The binder covered a surface of the nitrogen fixation protein NifU that was mostly helical, with exposed hydrophobic side chains among charged ones and a stretch of loops and short strands alongside. Every structure and outcome described here came from a model's prediction, and none from an experiment.

The NifU sequence was: MSAAVDARQAGRRVEEVLDRLAATGEREACAAAEELVRVLMDFYGAGLARIVGRLGEESLRPLLEDELVASLLALHDLNPEDVQTRIARALAAADEPVEVLGFDGTSGVLRLRTENAGTGCGCAGTGAGQAVEDSLACFAPEVTRVEREPAAAPQPALLQISRRPPTPAQVP

The starting nanobody was: EVQLVESGGGLVQPGRSLTLSCAASGFSSFLRPMGWYRQAPGKQRELVAAIRFNRTYYADSVKGRFTISRDNAKNSIYLQMNSLRPEDTALYYCAASSLFGVYNYWGQGTQVTVSS

The two are predicted to dock like this:
């Protein structure tokens, strides 16, 4: 049984190995490892380019929705969709309620308005949003920075009265 | 301890060239997205150029004039700045990130001033 490969986990594992090798101080081994990775990535990228080039838009579209495939295509600059479309995919995949205020292609900054109610209990400023950044890294790596603005006014209208089973109040 | 150290800034006349360097230590810069940002007085920091694996990005204002490059043996990236203009005057920062992540390492910056 093959486990699904997470692009971010694979990237971190590669970085860990390269960092560990670099810490040894063995420059020839580091250079060989780096060349090996570069050559393999070029080989796989060329293969992916041929696959993408033989697919029509209809066949390619469902593949662009898959996070792993999208991350590979983005890594090799092979995703044909514009950046706005890829940002929309990333936000949908992260399933986080945010409003896009704009993307500045010059700076790579994506501005989002968060509802703060994304935590469900009104915990303003808590660490929601890493799912967004993780998803953007896979679909739209042109986004290099995410800036978040809280909603201008509280959004009190939760029409569904559902209580997540909250743990007791946070204790520091 | 991760460090990014920029160098190569200075005062130059319009039309001249400079090369900025950014040396990384405490991690391998290979494969990591890295980039140059700049911040002019009173303005927001903006991405000038970036390199990710074998792909480069340039802000429209610098396309054709600036070139980013990477030297893995020196664990460094460079920014070649040609045909400098007064509006290129800024503090230039080097940044690095994880392969699939946003920039989370920043240098102190090196000043570039273009004036006659």
């Amino acid at each position: 049984m093959s486990a699904a490969v997470d692009a971010r986990q694979a990237g971190r594992r590669v970085e860990e190995v390269l960092d560990r090798l670099a810490a040894t101080g063995e420059r020839e081994a580091c250079a060989a490892a780096e060349e090996l990775v570069r050559v393999l990535m070029d080989f796989y990228g060329a293969g992916l380019a041929r696959i993408v080039g033989r697919l029509g838009e209809e066949s390619l579209r469902p593949l662009l929705e898959d996070e792993l495939v999208a991350s590979l295509l983005a890594l090799h600059d092979l995703n044909p969709e514009d950046v706005q479309t890829r940002i929309a995919r990333a936000l949908a995949a992260a399933d986080e309620p945010v409003e896009v205020l704009g993307f500045d292609g010059t700076s790579g900054v994506l501005r989002l308005r968060t509802e703060n109610a994304g935590t469900g209990c009104g915990c303003a400023g808590t660490g929601a949003g890493q799912a967004v950044e993780d998803s953007l890294a896979c679909f739209a790596p042109e986004v290099t920075r995410v800036e978040r603005e809280p909603a201008a006014a509280p959004q009190p209208a939760l029409l569904q009265i559902s209580r997540r089973p909250p743990t007791p109040a946070q204790v520091p | 301890e991760v460090q990014l150290v920029e160098s190569g800034g200075g005062l130059v006349q319009p039309g001249r060239s400079l090369t900025l360097s950014c040396a990384a230590s405490g991690f391998s810069s290979f494969l990591r997205p890295m980039g140059w940002y700049r911040q002019a007085p009173g303005k927001q920091r903006e991405l000038v150029a970036a390199i990710r694996f074998n792909r480069t990005y340039y802000a429209d204002s610098v396309k054709g004039r600036f070139t980013i490059s990477r030297d893995n043996a020196k664990n460094s990236i460079y920014l070649q700045m040609n045909s400098l203009r007064p509006e290129d005057t800024a503090l230039y920062y080097c940044a690095a990130s994880s392969l699939f992540g946003v920039y989370n390492y920043w240098g102190q910056g090196t000043q570039v001033t273009v004036s006659s």

Numbering ran sequentially along each chain, without an antibody scheme. Each mutant was made from the best nanobody so far, the incumbent, and compared with it.

The first mutation, N54E, replaced a CDR2 asparagine that had no lasting contact with NifU. It was predicted to be roughly neutral for affinity and was not kept. The binder shifted, but the glutamate only grazed target R38 and formed no salt bridge.

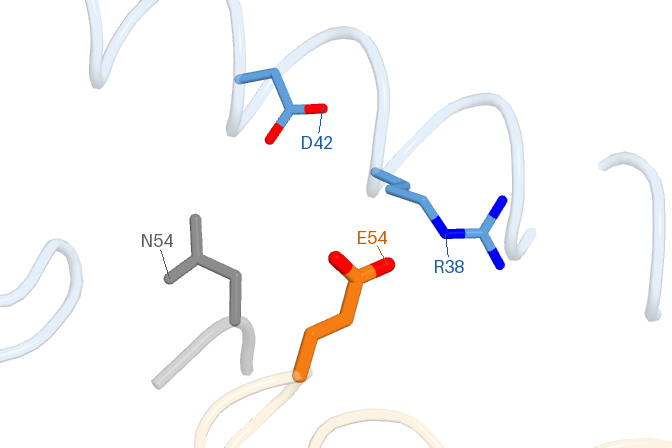
N54E near target R38 and D42, with the old side chain gray, the new one orange and target residues blue. Only one of the repeated predictions is pictured each time, with dashes for its possible hydrogen bonds; the text counts only contacts that most of the models share.

The binder was next changed by S28G+F100Y+Y103F. S28 had rested on target L18 and hydrogen-bonded through its backbone to D19; F100 had covered target A7, R8, G11 and S71, and Y103 had met target T144. What followed was a severe impairment of predicted binding. No reliable pose emerged, so the contacts could not say which mutation was responsible.

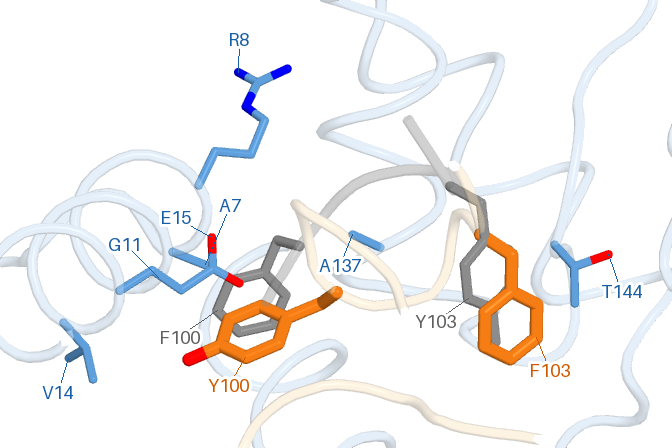
F100Y and Y103F, with target A7, R8, G11 and T144.

Y57N shortened a CDR2 tyrosine that only brushed target T106. Predicted binding went up, and this mutant became the incumbent. The asparagine held no steady contact at this stage; perhaps the ring had simply been too bulky beside the target loop.

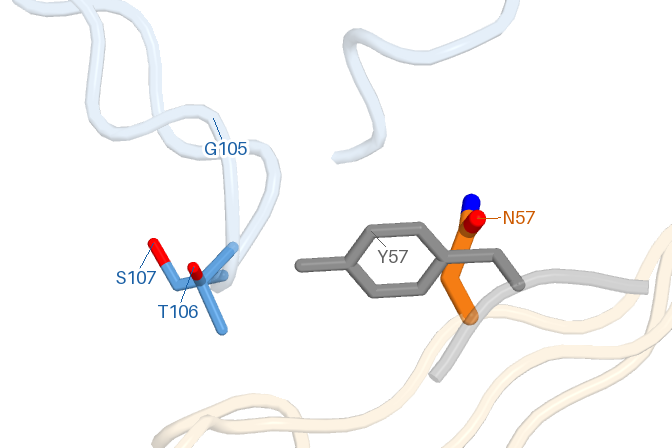
Y57N beside target G105, T106 and S107.

In R55K+S98R+V102P, the original R55 had formed a salt bridge with target D77, S98 had grazed target E15, and V102 had leaned on target E133. Bearing these substitutions, the binder was predicted to bind more strongly, and all three were kept. K55 scarcely reached D77, but R98 made a salt bridge with E15, and P102 lay against target E133 and D134. The new charge pair probably helped, and proline may have stiffened CDR3, though neither was tested alone.

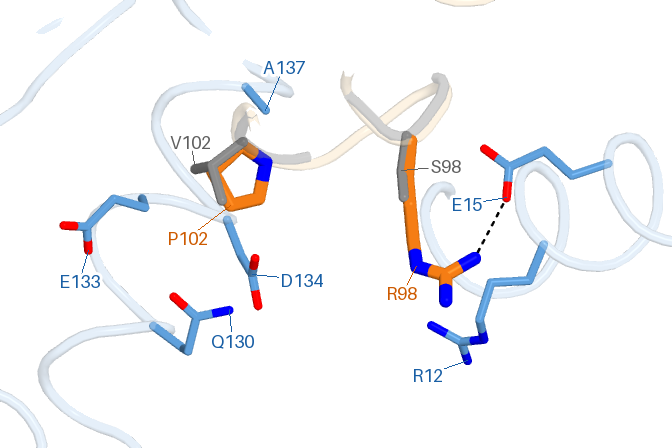
V102P and S98R, with target E15, E133 and D134.

F27K+S28K+F53Q+F100V altered all three CDRs. F27 had skimmed target D19, S28 had held target L18 and D19, F53 had rested on target M41, and F100 had spanned target A7, R8, G11, S71 and L75. This mutant was expected to stick far worse than the incumbent. It could not be placed with confidence, plausibly because losing three aromatic rings removed too much hydrophobic surface.

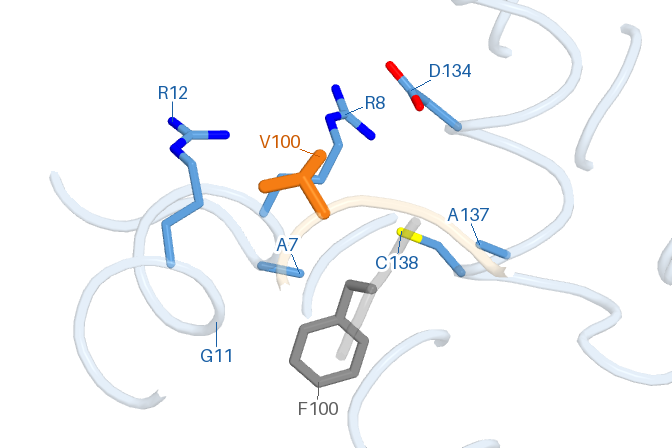
F100V laid onto the earlier design's pose, with target A7, R8, G11 and A137.

P33T changed a CDR1 proline with no stable partner on the target. Its computed affinity was lower than the incumbent's. Threonine found no partner either, but its neighbours rearranged: binder L31 gained target V14 and L18, while binder F30, R32 and R52 lost their packing on target L18, E15 and P141, respectively. That suggested an indirect effect through loop shape.

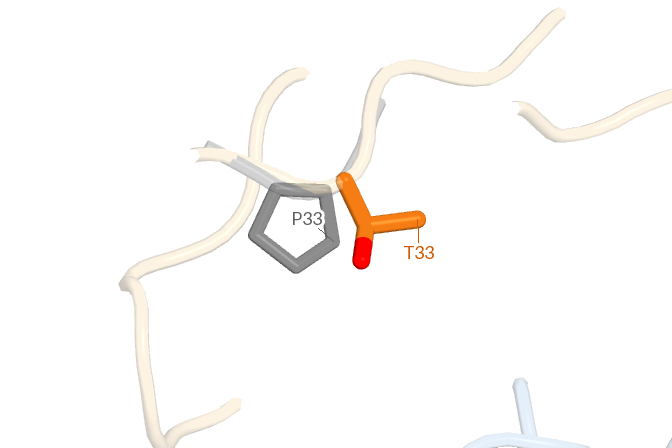
P33T, with no target residue close enough to draw.

F27R+F53W+L99H+F100Q revisited the phenylalanines near target D19, M41 and the A7 to G11 turn. It also replaced L99, which had touched target G11 and made a backbone hydrogen bond to target E15. The prediction marked it as strongly affinity-reducing. In a shifted pose, R27 formed salt bridges with target E15, D19 and E34, and W53 lay on target M41, L75 and H76. However, H99 and Q100 made only glancing contact, and binder S28 lost L18 and D19. The new charge pairs apparently could not make up for the lost fit against the helix.

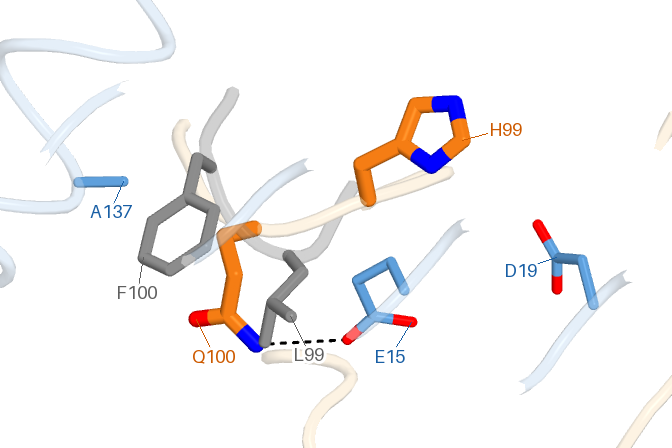
F100Q and L99H near target E15, D19 and A137, with the old binder laid onto the new pose.

The binder was then changed by L31Y, at a leucine seated on target V37 and M41. The predicted consequence was a large loss of binding. No dependable pose was found; a rigid ring with a polar tip was probably too much for that hydrophobic space.

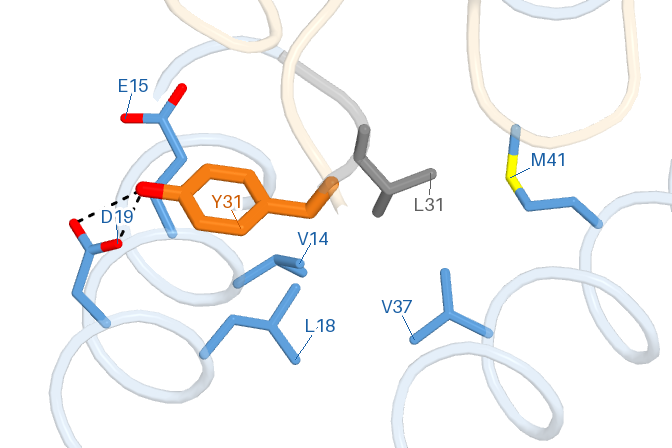
L31Y among target V14, L18, V37 and M41.

F27H exchanged the ring that lightly touched target D19 for a smaller, polar one. Modelled binding went down sharply. Histidine did hydrogen-bond to D19, but binder L31 left target M41 and binder D60 left target T106. These changes hardly explained so large a drop; the phenylalanine may have been supporting the fold of CDR1.

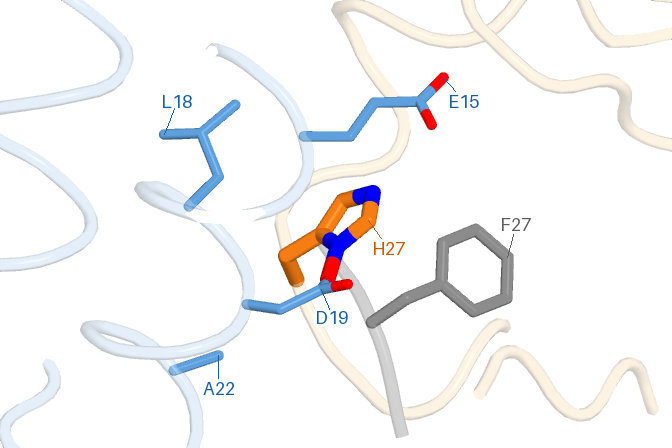
F27H near target L18, D19 and A22, with the old binder laid onto the new pose.

M34R+R98S+P102V+Y103R reverted the residues facing target E15 and the E133 and D134 pair, and also replaced Y103, on target T144, and M34, which had no steady contact. With these substitutions the binder was predicted to bind much less strongly. S98 lacked the salt bridge, and the other new residues held nothing, so CDR3 had probably given up too much of its grip.

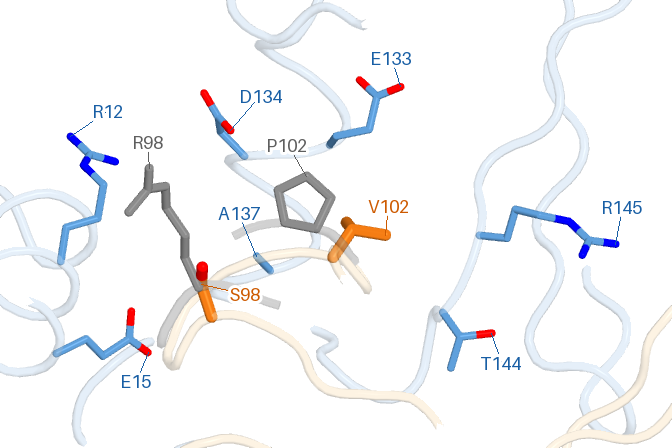
P102V and R98S, with target E15, E133 and D134.

In P33T+S97K+F100Y+N104E, only F100 had been steadily engaged, on target A7, R8, G11, S71 and L75. The mutant was expected to stick better than the incumbent, and replaced it. Y100 gave up L75 but added target A137 and C138, reaching between helices. K97 brushed target A137, V143 and T144, while T33 and E104 had no steady partners. In CDR1, S28 gained a hydrogen bond to target E34, F30 traded target L18 for R38, and L31 moved from target V37 and M41 to V14. P33T had hurt alone and F100Y had been in a losing set, so the benefit may have depended on the combination.

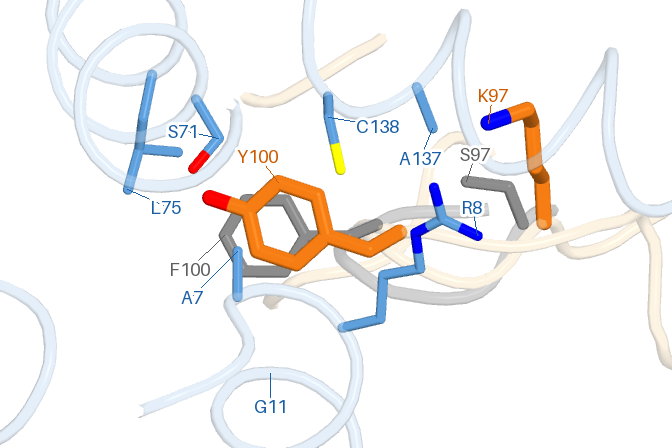
F100Y and S97K, with target A7, R8, S71, A137 and C138.

F30W+N57L+R98H+G101Y came next. F30 had lain on target E34, V37 and R38, and N57 by now hydrogen-bonded to the target backbone at G105 and T106. R98 had paired with target E15, and G101 had skimmed target D134 and A137. The set was predicted to reduce affinity. Y101 reached target R8 and R12, but W30 lost E34, L57 lost the hydrogen bonds, and H98 offered E15 a hydrogen bond in place of a salt bridge. The polar losses likely outweighed the added packing.

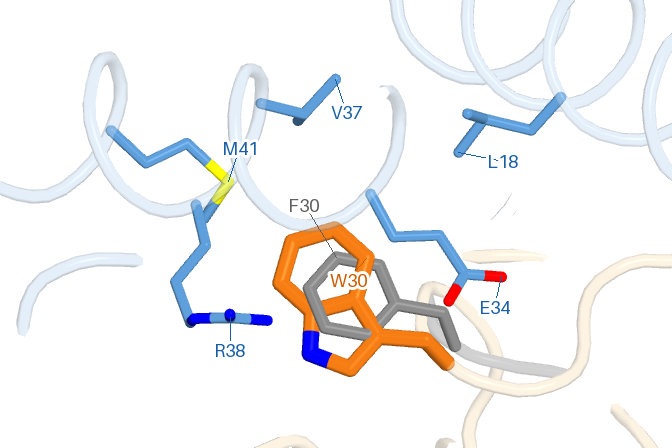
F30W among target L18, E34, V37 and R38.

The binder was also changed by S28M+K97S+Y100W+G101K. S28 had engaged target L18, D19 and E34, Y100 had bridged the helices bearing target G11 and C138, and K97 and G101 had both grazed target A137. What followed was heavily impaired binding in the prediction. There was no trustworthy pose to inspect, though crowding by three enlarged side chains was a reasonable guess.

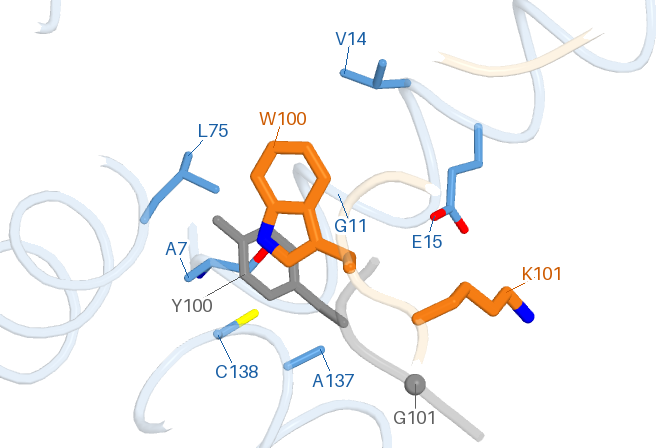
Y100W and G101K, with target A7, G11, A137 and C138.

S29I replaced a CDR1 serine that made no persistent target contact. Computed binding went up, and the mutation was kept. Isoleucine made none either, but its neighbour F30 regained target L18, suggesting that it had helped position the loop.

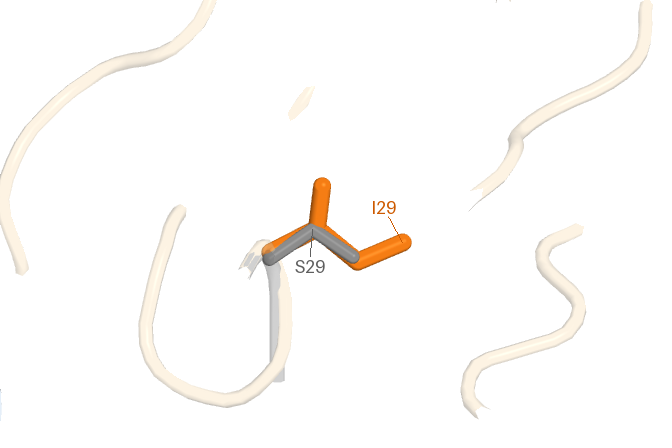
S29I, with no target residue near enough to show.

In R52M+N57S+Y103H, each original side chain had hydrogen-bonded to the target backbone: R52 at P141, N57 at T106 and Y103 at T144. Predicted affinity was lower than the incumbent's. M52 and H103 had no lasting contacts, and S57 only brushed target T106 and S107. Methionine lacks a polar donor, and the other two were probably too short.

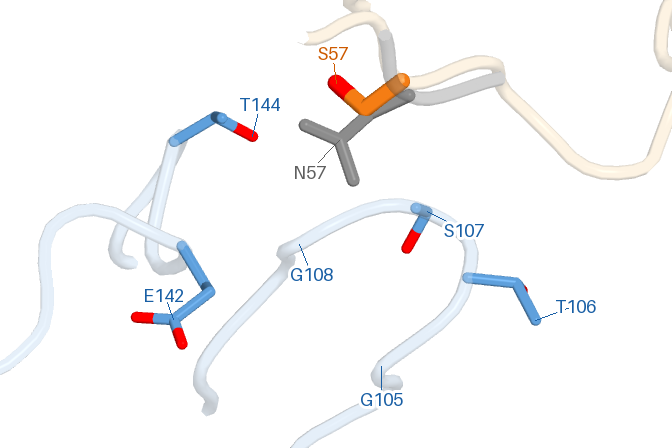
N57S beside target T106, S107 and T144.

The best design was therefore the S29I mutant, which carried S29I+P33T+R55K+Y57N+S97K+S98R+F100Y+V102P+N104E and was predicted to bind far better than the start, with a confidently modelled interface.

Its sequence was: EVQLVESGGGLVQPGRSLTLSCAASGFSIFLRTMGWYRQAPGKQRELVAAIRFNKTNYADSVKGRFTISRDNAKNSIYLQMNSLRPEDTALYYCAAKRLYGPYEYWGQGTQVTVSS

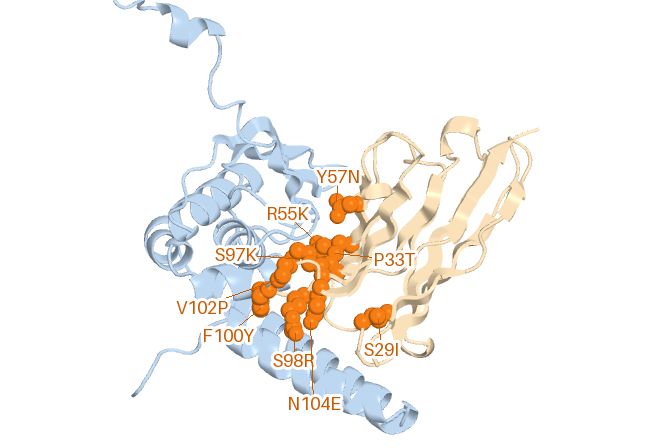
The final complex, with the target pale blue, the binder pale orange and side chains that differ from the start as orange spheres.

On NifU's helices, the predictions favored hydrophobic side chains of fitting size: binder F30 and L31 around target L18, F53 on target M41 and L75, and tyrosine or phenylalanine at binder position 100 over target G11. They favored positive charges at binder positions 32, 55 and 98, opposite target D19, D77 and E15. Along the target's loops, they favored side chains able to hydrogen-bond to backbone, namely binder R52, N57 and Y103. Support for CDR1 also seemed to matter, with phenylalanine at 27, serine at 28 and isoleucine at 29.

The clearest things to avoid were histidine at binder position 27 and tyrosine at 31, each very costly alone in the predictions. Every mutant that replaced binder S28, R98 or Y103, or removed the ring at 100, also fared worse, although those mutations always came with others.